# Side-chain substitutions in a minibinder against alanine dehydrogenase

A tyrosine in a loop of alanine dehydrogenase marks this binding site, which also takes in nearby strands and a helix bearing glutamates. Every structure and binding outcome below comes from prediction rather than experiment.

Target sequence: MRIGVPREVKPWEARVALVPHAVAVLVHEGHEVFLEAGAGHGSGFRDEEYAAHGAHIVPDASALFRAAQLIVKVKEPVGEEWGRLRADHILFSYLHLAANRPLTEALQRIGLVAVAFETVVQDGLLPLLAPMSDIAGRLAIQIGAQLLQARSGGRGILLGGLPGTERGHVVVIGAGEAGGNAVRVAASLGARVTVFDKLRARQSAMMAVGPNVTALPAYEETVAAAVREADLLIGAVLVAGARAPHVVTRPMVRAMQRGAVIVDIAIDQGGCVETMHATDYGAPTYIEEGVVHFGVTNMPGAVPRTASQALSAVLLPYVQILATHGVDDPRLAGGVNVRGGRITHEAVAAAMMS

Starting binder, 86 residues: MSSLSSADAAAFLEALRRWLQGSGEEELDEALRRLAEEARRAGLNATDFLRVAFQAWWRGGVQDDEDDERRFIKRALSIWDRVFRR

Co-folded model of the target and the binder:
């Protein structure tokens, strides 16, 4: 199959869908891989590196979309990209069509097959979303540790402490992919960790991480008690396709210690901390109720080399299935959102009816 | 305080089982009070108290009933608050 990896055109998007190693695998299997010149530059992968792994470097987006049957992108098509798509294309990317009526209608008019990373299901899980949640969880602890420094407005606490000092207390709300990885990083730094989840299996799994981890059921009363004690609070309640609930309320934040830090990973879904609003890297933090708030959206985008490597690794098996077996393979279950002018995913169809 | 003593653990579990059957309320409150007072003497906080109380709940073999679990935790926190207000 002819597989195309275009350069991402959304502002601030520095990731690439397939890294050079993934290209080598596809080329070895007899596929042709086309790369738009510069597509890997934001992640530190040079065109020469792709060419050495067997990619055909093409000069621009028009050449890329003409050559490819399967378009593999990170973000949804925008602007001029709509005009480059054809009915005979298969598009594979993050799409978020339920929240994007104009794009959904455009893909229907084009008549292509649109396969969304975020709706591919395997064993009840979302394998093409998991790496981004993992990165966000790990990165949240690095960011929180930095913000606890006194110059950042923090309490002046070293999370792991040292002999003769207290340990910092990290409270994690949610023990899914993001929260669980935040727990692991915080625990390995030697912090005192309290983590909340509704699911007993997740509570048990978190207890196995280390002796410095306490897992509790997520009730208002238990959350309030822990939040009061937190030096660093991680919001990690993520609900597929929905807004995050406000698990941490303003009264709870008001009861926090002065100079405590909140990093809300759920901000991309509206945030699970009531006092949190979206920020950007131009002004990443603000102080409210005496507490440092970090609400920067799309945290994995801050580490594009790692994010591209992680995405490409989980994506490669699905690109292989799609390129070899086609869109109807059961391992792509739930992935197709638009086909032949029709919406084929229930959640997207429901959103277009409202 | 990482866990209850062997004797305290046995008494606590028996009180918990009776409480789930609709009795043993005074015995459960006394066990929780002793735990909270031990935590106060050790300079520990509410999450340490909750950790030990919830470990006992978990080890008691009780079914995954959110209403009973929340009732237990609310009772434990109420007793914790009374011990520290005194």
């Amino acid at each position: 199959m002819r597989i195309g990896v275009p350069r991402e055109v959304k502002p601030w998007e520095a990731r690439v869908a397939l890294v050079p190693h993934a290209v080598a695998v596809l080329v070895h299997e007899g596929h042709e891989v086309f790369l738009e010149a510069g597509a890997g530059h934001g992640s530190g992968f040079r065109d020469e590196e792709y060419a050495a792994h067997g990619a055909h470097i093409v000069p621009d987006a028009s050449a890329l979309f003409r050559a490819a049957q399967l378009i593999v992108k990170v973000k949804e098509p925008v602007g001029e990209e709509w005009g480059r798509l054809r009915a005979d294309h298969i598009l594979f990317s993050y799409l978020h069509l339920a929240a994007n009526r104009p794009l959904t209608e455009a893909l229907q008019r084009i008549g292509l097959v649109a396969v969304a990373f975020e709706t591919v299901v395997q064993d009840g899980l979302l394998p093409l979303l998991a790496p981004m949640s993992d990165i966000a969880g790990r990165l949240a602890i690095q960011i929180g540790a930095q913000l606890l420094q006194a110059r950042s407005g923090g309490r002046g606490i070293l999370l792991g402490g040292l002999p003769g000092t207290e340990r910092g207390h990290v409270v994690v709300i949610g023990a899914g992919e993001a929260g669980g990885n935040a727990v692991r990083v915080a625990a390995s730094l030697g912090a005192r960790v309290t983590v909340f989840d509704k699911l007993r299996a997740r509570q048990s799994a978190m207890m196995a991480v280390g002796p410095n981890v306490t897992a509790l059921p997520a009730y208002e009363e238990t959350v309030a008690a822990a939040v009061r004690e937190a030096d660093l609070l991680i919001g990690a309640v993520l609900v597929a396709g929905a807004r995050a609930p406000h698990v941490v309320t303003r009264p709870m934040v008001r009861a926090m210690q002065r100079g405590a830090v909140i990093v809300d990973i759920a901000i991309d879904q509206g945030g699970c901390v009531e006092t949190m609003h979206a920020t950007d890297y131009g002004a990443p933090t603000y102080i409210e109720e005496g507490v440092v708030h970090f609400g920067v959206t799309n945290m994995p985008g801050a580490v594009p080399r790692t994010a591209s490597q992680a995405l490409s690794a989980v994506l490669l098996p699905y690109v292989q299935i799609l390129a070899t077996h086609g869109v109807d393979d059961p391992r792509l279950a739930g992935g197709v959102n638009v086909r032949g002018g029709r919406i084929t995913h229930e959640a997207v169809a429901a959103a277009m009816m409202s | 305080m990482s866990s209850l003593s062997s004797a305290d653990a046995a008494a606590f579990l028996e009180a918990l089982r009776r409480w789930l059957q609709g009795s043993g309320e005074e015995e459960l409150d006394e066990a929780l009070r002793r735990l909270a007072e031990e935590a106060r003497r050790a300079g520990l906080n509410a999450t340490d108290f909750l950790r030990v109380a919830f470990q006992a709940w978990w080890r008691g073999g009780v079914q995954d009933d959110e209403d009973d679990e929340r009732r237990f935790i609310k009772r434990a926190l109420s007793i914790w608050d009374r011990v520290f207000r005194r």

Each mutant makes one substitution in the incumbent, the best binder so far.

## 1. D64Y

The complex with the D64Y mutant is predicted to bind less tightly than the incumbent. Binder D64 sits in a loop and only grazes target R200. Tyrosine removes a negative charge near that arginine, which may matter, but the mutant cannot be placed reliably, so its contacts are unknown.

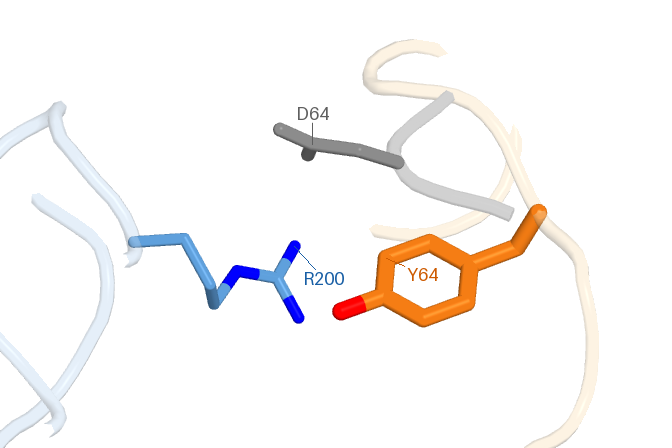
D64Y near target R200, with the mutant laid onto the earlier design's pose, the old side chain gray, the new one orange and target residues blue. The close-ups each come from a single predicted structure, whose polar contacts are dashed; only those that persist from model to model count as bonds in the text.

## 2. L77D

According to the prediction, the L77D mutant binds far worse than the incumbent. L77, in binder helix 4, rests against target E221. Aspartate would put a negative charge beside that glutamate and remove a nonpolar surface. This explanation is tentative, since the mutant's position on the target is uncertain.

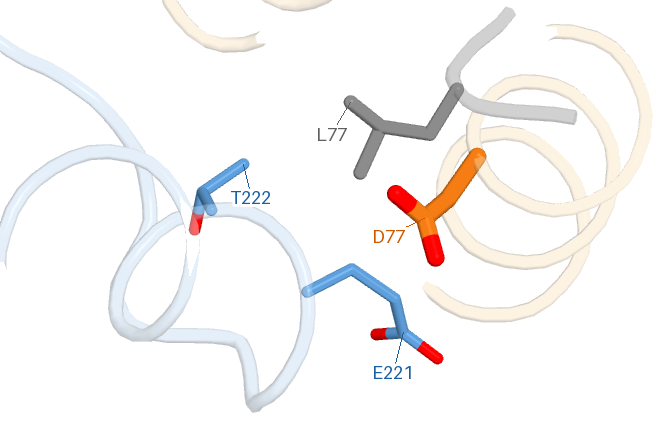
L77D with target E221 and T222.

## 3. I73A

Predicted binding is improved in the I73A mutant. In helix 4, isoleucine lies against target Y219 and T222, whereas alanine hardly reaches them. Binder W58 gains contact with target P217, and binder R70 forms a salt bridge to target E220. Meanwhile, binder F54 leaves target L216, and binder T47 loses its packing and backbone hydrogen bond with target E229. The smaller side chain may let the helices settle more favorably. I73A is carried forward.

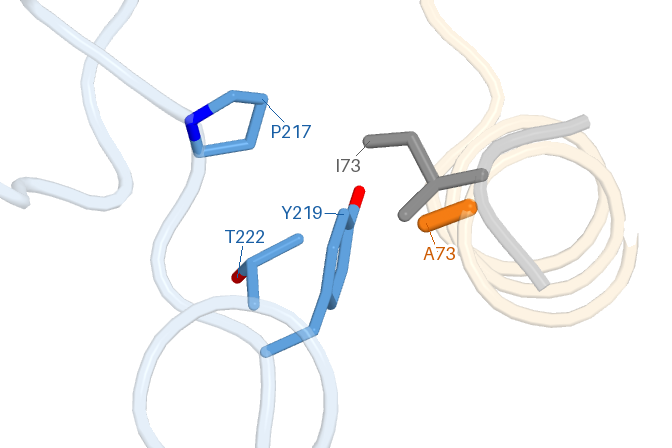
I73A with target P217, Y219 and T222.

## 4. E69A

Here E69A is examined, and predicted binding is diminished by it. E69, in helix 4, touches target P217 and Y219 and hydrogen-bonds to the tyrosine. Alanine keeps only the packing against Y219. Binder R70 picks up contact with target E221, but this apparently does not replace the glutamate's reach and polar bond.

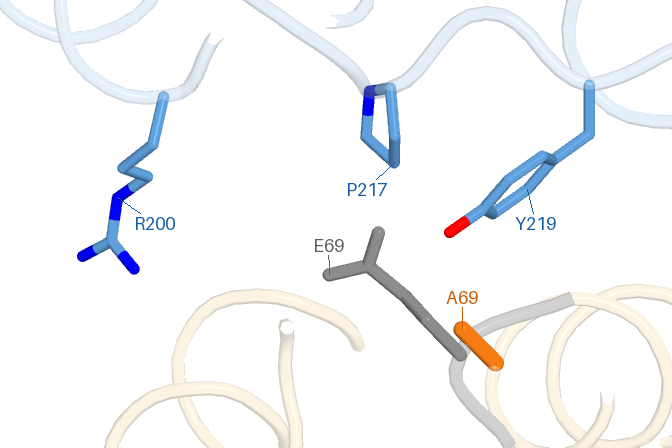
E69A with target R200, P217 and Y219.

## 5. D48N

For the D48N mutant, the modelled interface binds about as well as before. In binder helix 3, the salt bridge from D48 to target R192 becomes a hydrogen bond from asparagine. A neutral partner of similar shape seems sufficient for this arginine. The incumbent keeps D48.

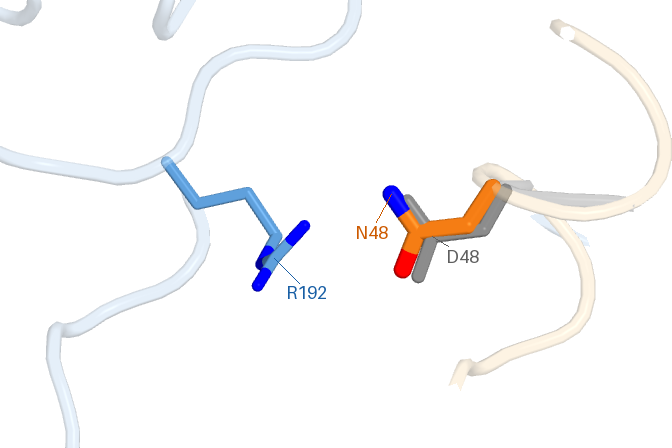
D48N with target R192.

## 6. R70H

The R70H complex is predicted to bind more tightly than the incumbent. From helix 4, arginine lies against target Y219 and forms salt bridges with E220 and E221. Histidine gives up those bridges, keeps the Y219 contact and hydrogen-bonds to E221. Binder T47 also recovers its packing and backbone hydrogen bond with target E229. A compact polar ring may fit better here than a long, flexible cation. R70H joins I73A in the incumbent.

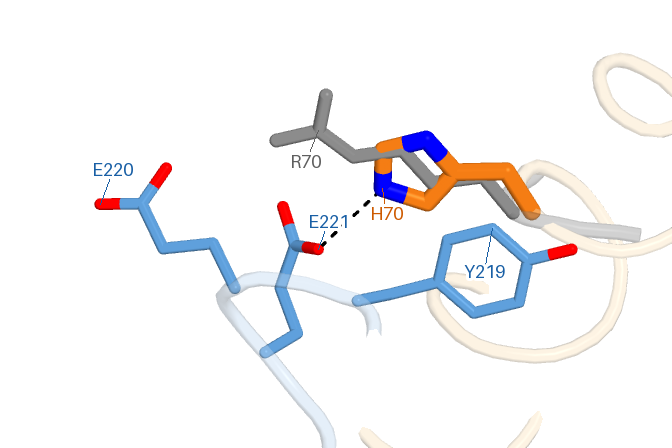
R70H with target Y219, E220 and E221.

## 7. T47N

The prediction has the T47N mutant binding far worse than the incumbent. T47, in helix 3, nestles against target H169, A226 and E229. It hydrogen-bonds to R192 and E229, and its backbone also bonds to E229. Asparagine retains only the A226 contact, and neighboring binder A46 loses its backbone hydrogen bond to E229. Polarity alone appears insufficient without threonine's compact arrangement of hydroxyl and methyl groups.

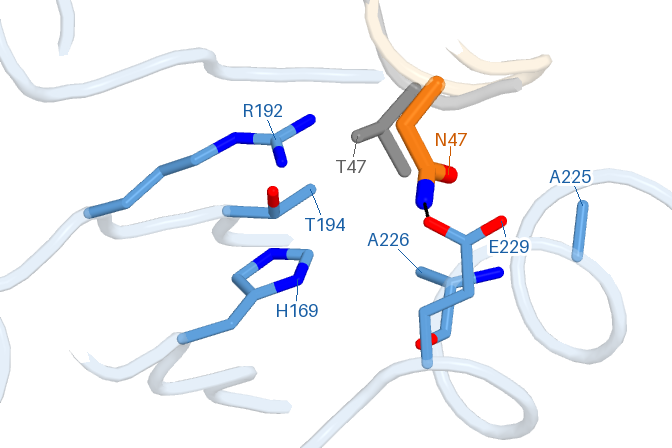
T47N with target H169, R192, T194, A225, A226 and E229.

## 8. E66K

Predicted binding is essentially unchanged in the E66K mutant. E66, in helix 4, forms a salt bridge with target K198 and leans on Y219. Lysine loses both interactions but preserves the backbone hydrogen bond to Y219. Tolerance of a charge reversal suggests that the side chain contributes little. E66 stays.

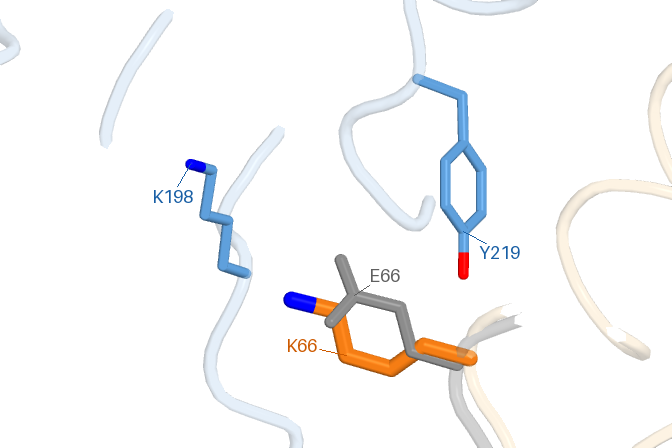
E66K with target K198 and Y219.

## 9. E69R

With E69R, computed binding is greatly diminished. Like alanine, arginine still touches target Y219 but loses the hydrogen bond to it and the contact with P217. It also brings a positive charge close to target R200. Binder A73 now meets Y219, while binder T47 loses its packing and backbone bond with target E229. Repulsion added to the lost glutamate contacts could explain why this costs more than alanine does.

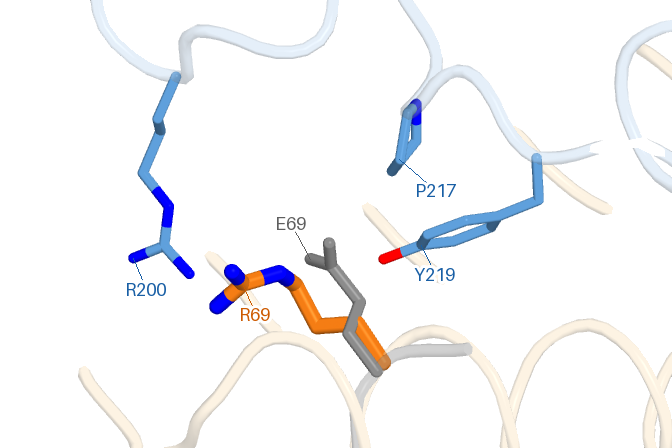
E69R with target R200, P217 and Y219.

## 10. T47L

For the T47L mutant, the interface is expected to bind far worse. Leucine touches target A225 and A226 but makes none of threonine's hydrogen bonds. Binder N45 and A46 lose their hold on target E229, and binder L50 separates from target T222. A larger, purely nonpolar side chain seems unable to support this polar network.

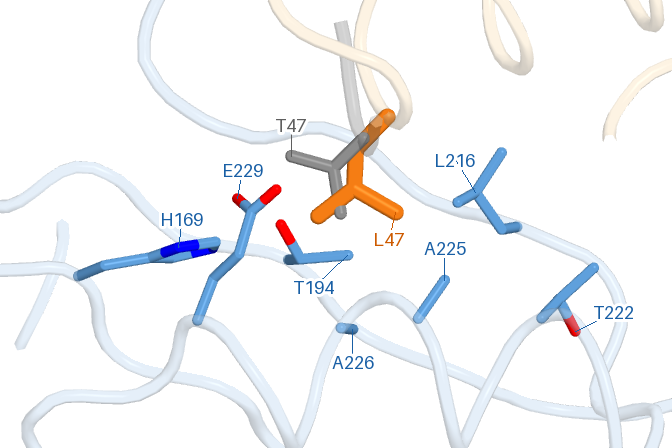
T47L with target H169, T194, L216, T222, A225, A226 and E229.

## 11. R51W

The R51W complex is predicted to bind much less tightly than the incumbent. R51, in helix 3, lies against T214 on a target strand. Tryptophan keeps that contact and adds target M207, so the contacts alone do not explain the loss. A rigid, bulky ring may be harder to accommodate than flexible arginine.

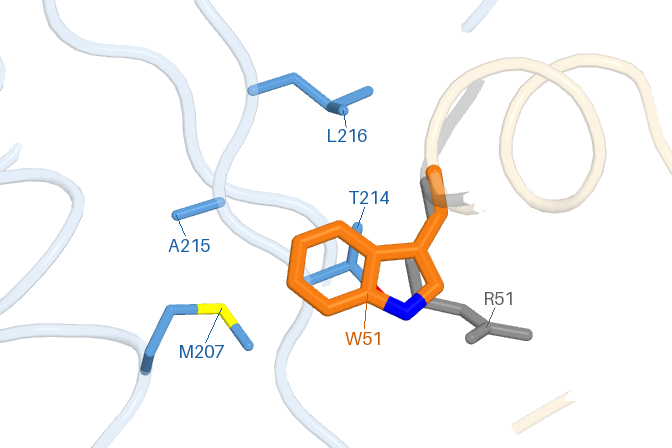
R51W with target M207, T214, A215 and L216.

## 12. R51Y

According to the prediction, the R51Y mutant binds worse than the incumbent. Tyrosine also keeps target T214 and reaches M207, while binder T47 loses contact with target H169. The penalty is milder than tryptophan's, consistent with a cost for ring bulk, although both substitutions also remove a positive charge.

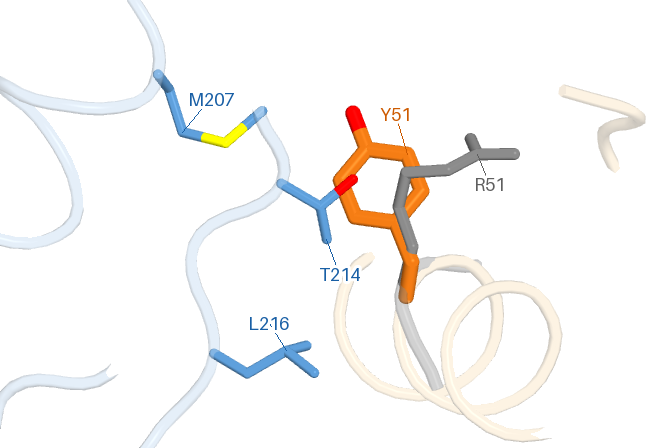
R51Y with target M207, T214 and L216.

## 13. N45R

Predicted binding is improved in the N45R mutant. In the incumbent, N45 sits in the loop before helix 3 and rests against target E229. Arginine preserves that contact and adds a hydrogen bond to target H169. Its charge comes close to target R192, but the new bond, and perhaps the nearby acidic E229, seem to outweigh the repulsion. N45R is carried forward.

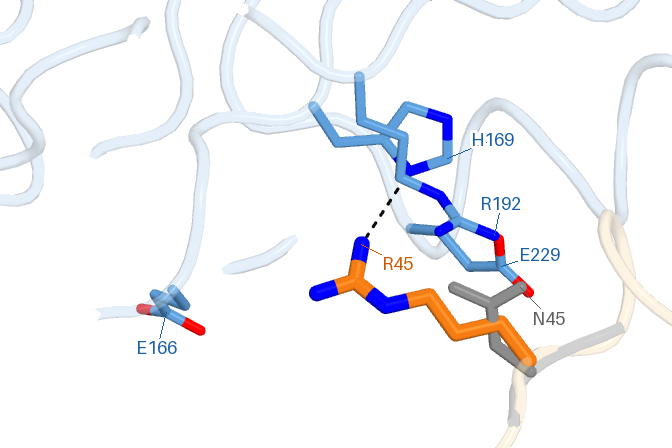
N45R with target E166, H169, R192 and E229.

## 14. T47Y

Here T47Y is examined, and predicted binding is sharply reduced by it. Tyrosine touches target H169, R192 and E229 but, despite its hydroxyl, reproduces none of threonine's hydrogen bonds. Binder R45 loses its bond to H169 and no longer lies near R192, while binder A46 loses its backbone bond to E229. As with asparagine and leucine, a larger side chain appears to disrupt the local bonding geometry.

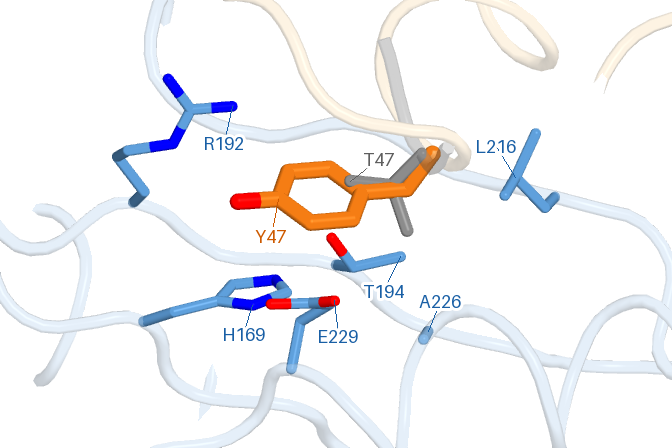
T47Y with target H169, R192, T194, L216, A226 and E229.

## The best design and what the target favors

The best design combines I73A, R70H and N45R. It is predicted to bind far better than the starting binder, with a confidently modelled interface.

Final sequence: MSSLSSADAAAFLEALRRWLQGSGEEELDEALRRLAEEARRAGLRATDFLRVAFQAWWRGGVQDDEDDEHRFAKRALSIWDRVFRR

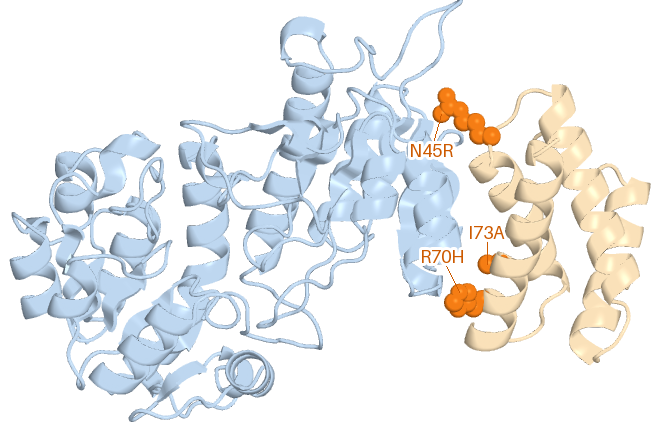
The whole final complex, with the target pale blue, the binder pale orange and the side chains that differ from the start as orange spheres.

Around target H169, R192 and E229, the predictions favor threonine at binder position 47, where larger replacements lose the hydrogen bonds whether they are polar, aliphatic or aromatic. Arginine at 45 extends this network, and position 48 accepts aspartate or asparagine.

Around target Y219, they favor glutamate at binder position 69, which in the final model bonds to the tyrosine and forms a salt bridge with target R200. Histidine is preferred to arginine at 70, and alanine to isoleucine at 73. Position 66 bonds through its backbone and tolerates either charge. Binder L50, F54 and W58 supply nonpolar contacts around target L216 and P217, though their importance is untested.

The predictions discourage a positive charge or truncation at binder position 69, and tryptophan or tyrosine in place of R51. They also disfavor aspartate at 77 and tyrosine at 64, although the structural reasons for those two remain uncertain.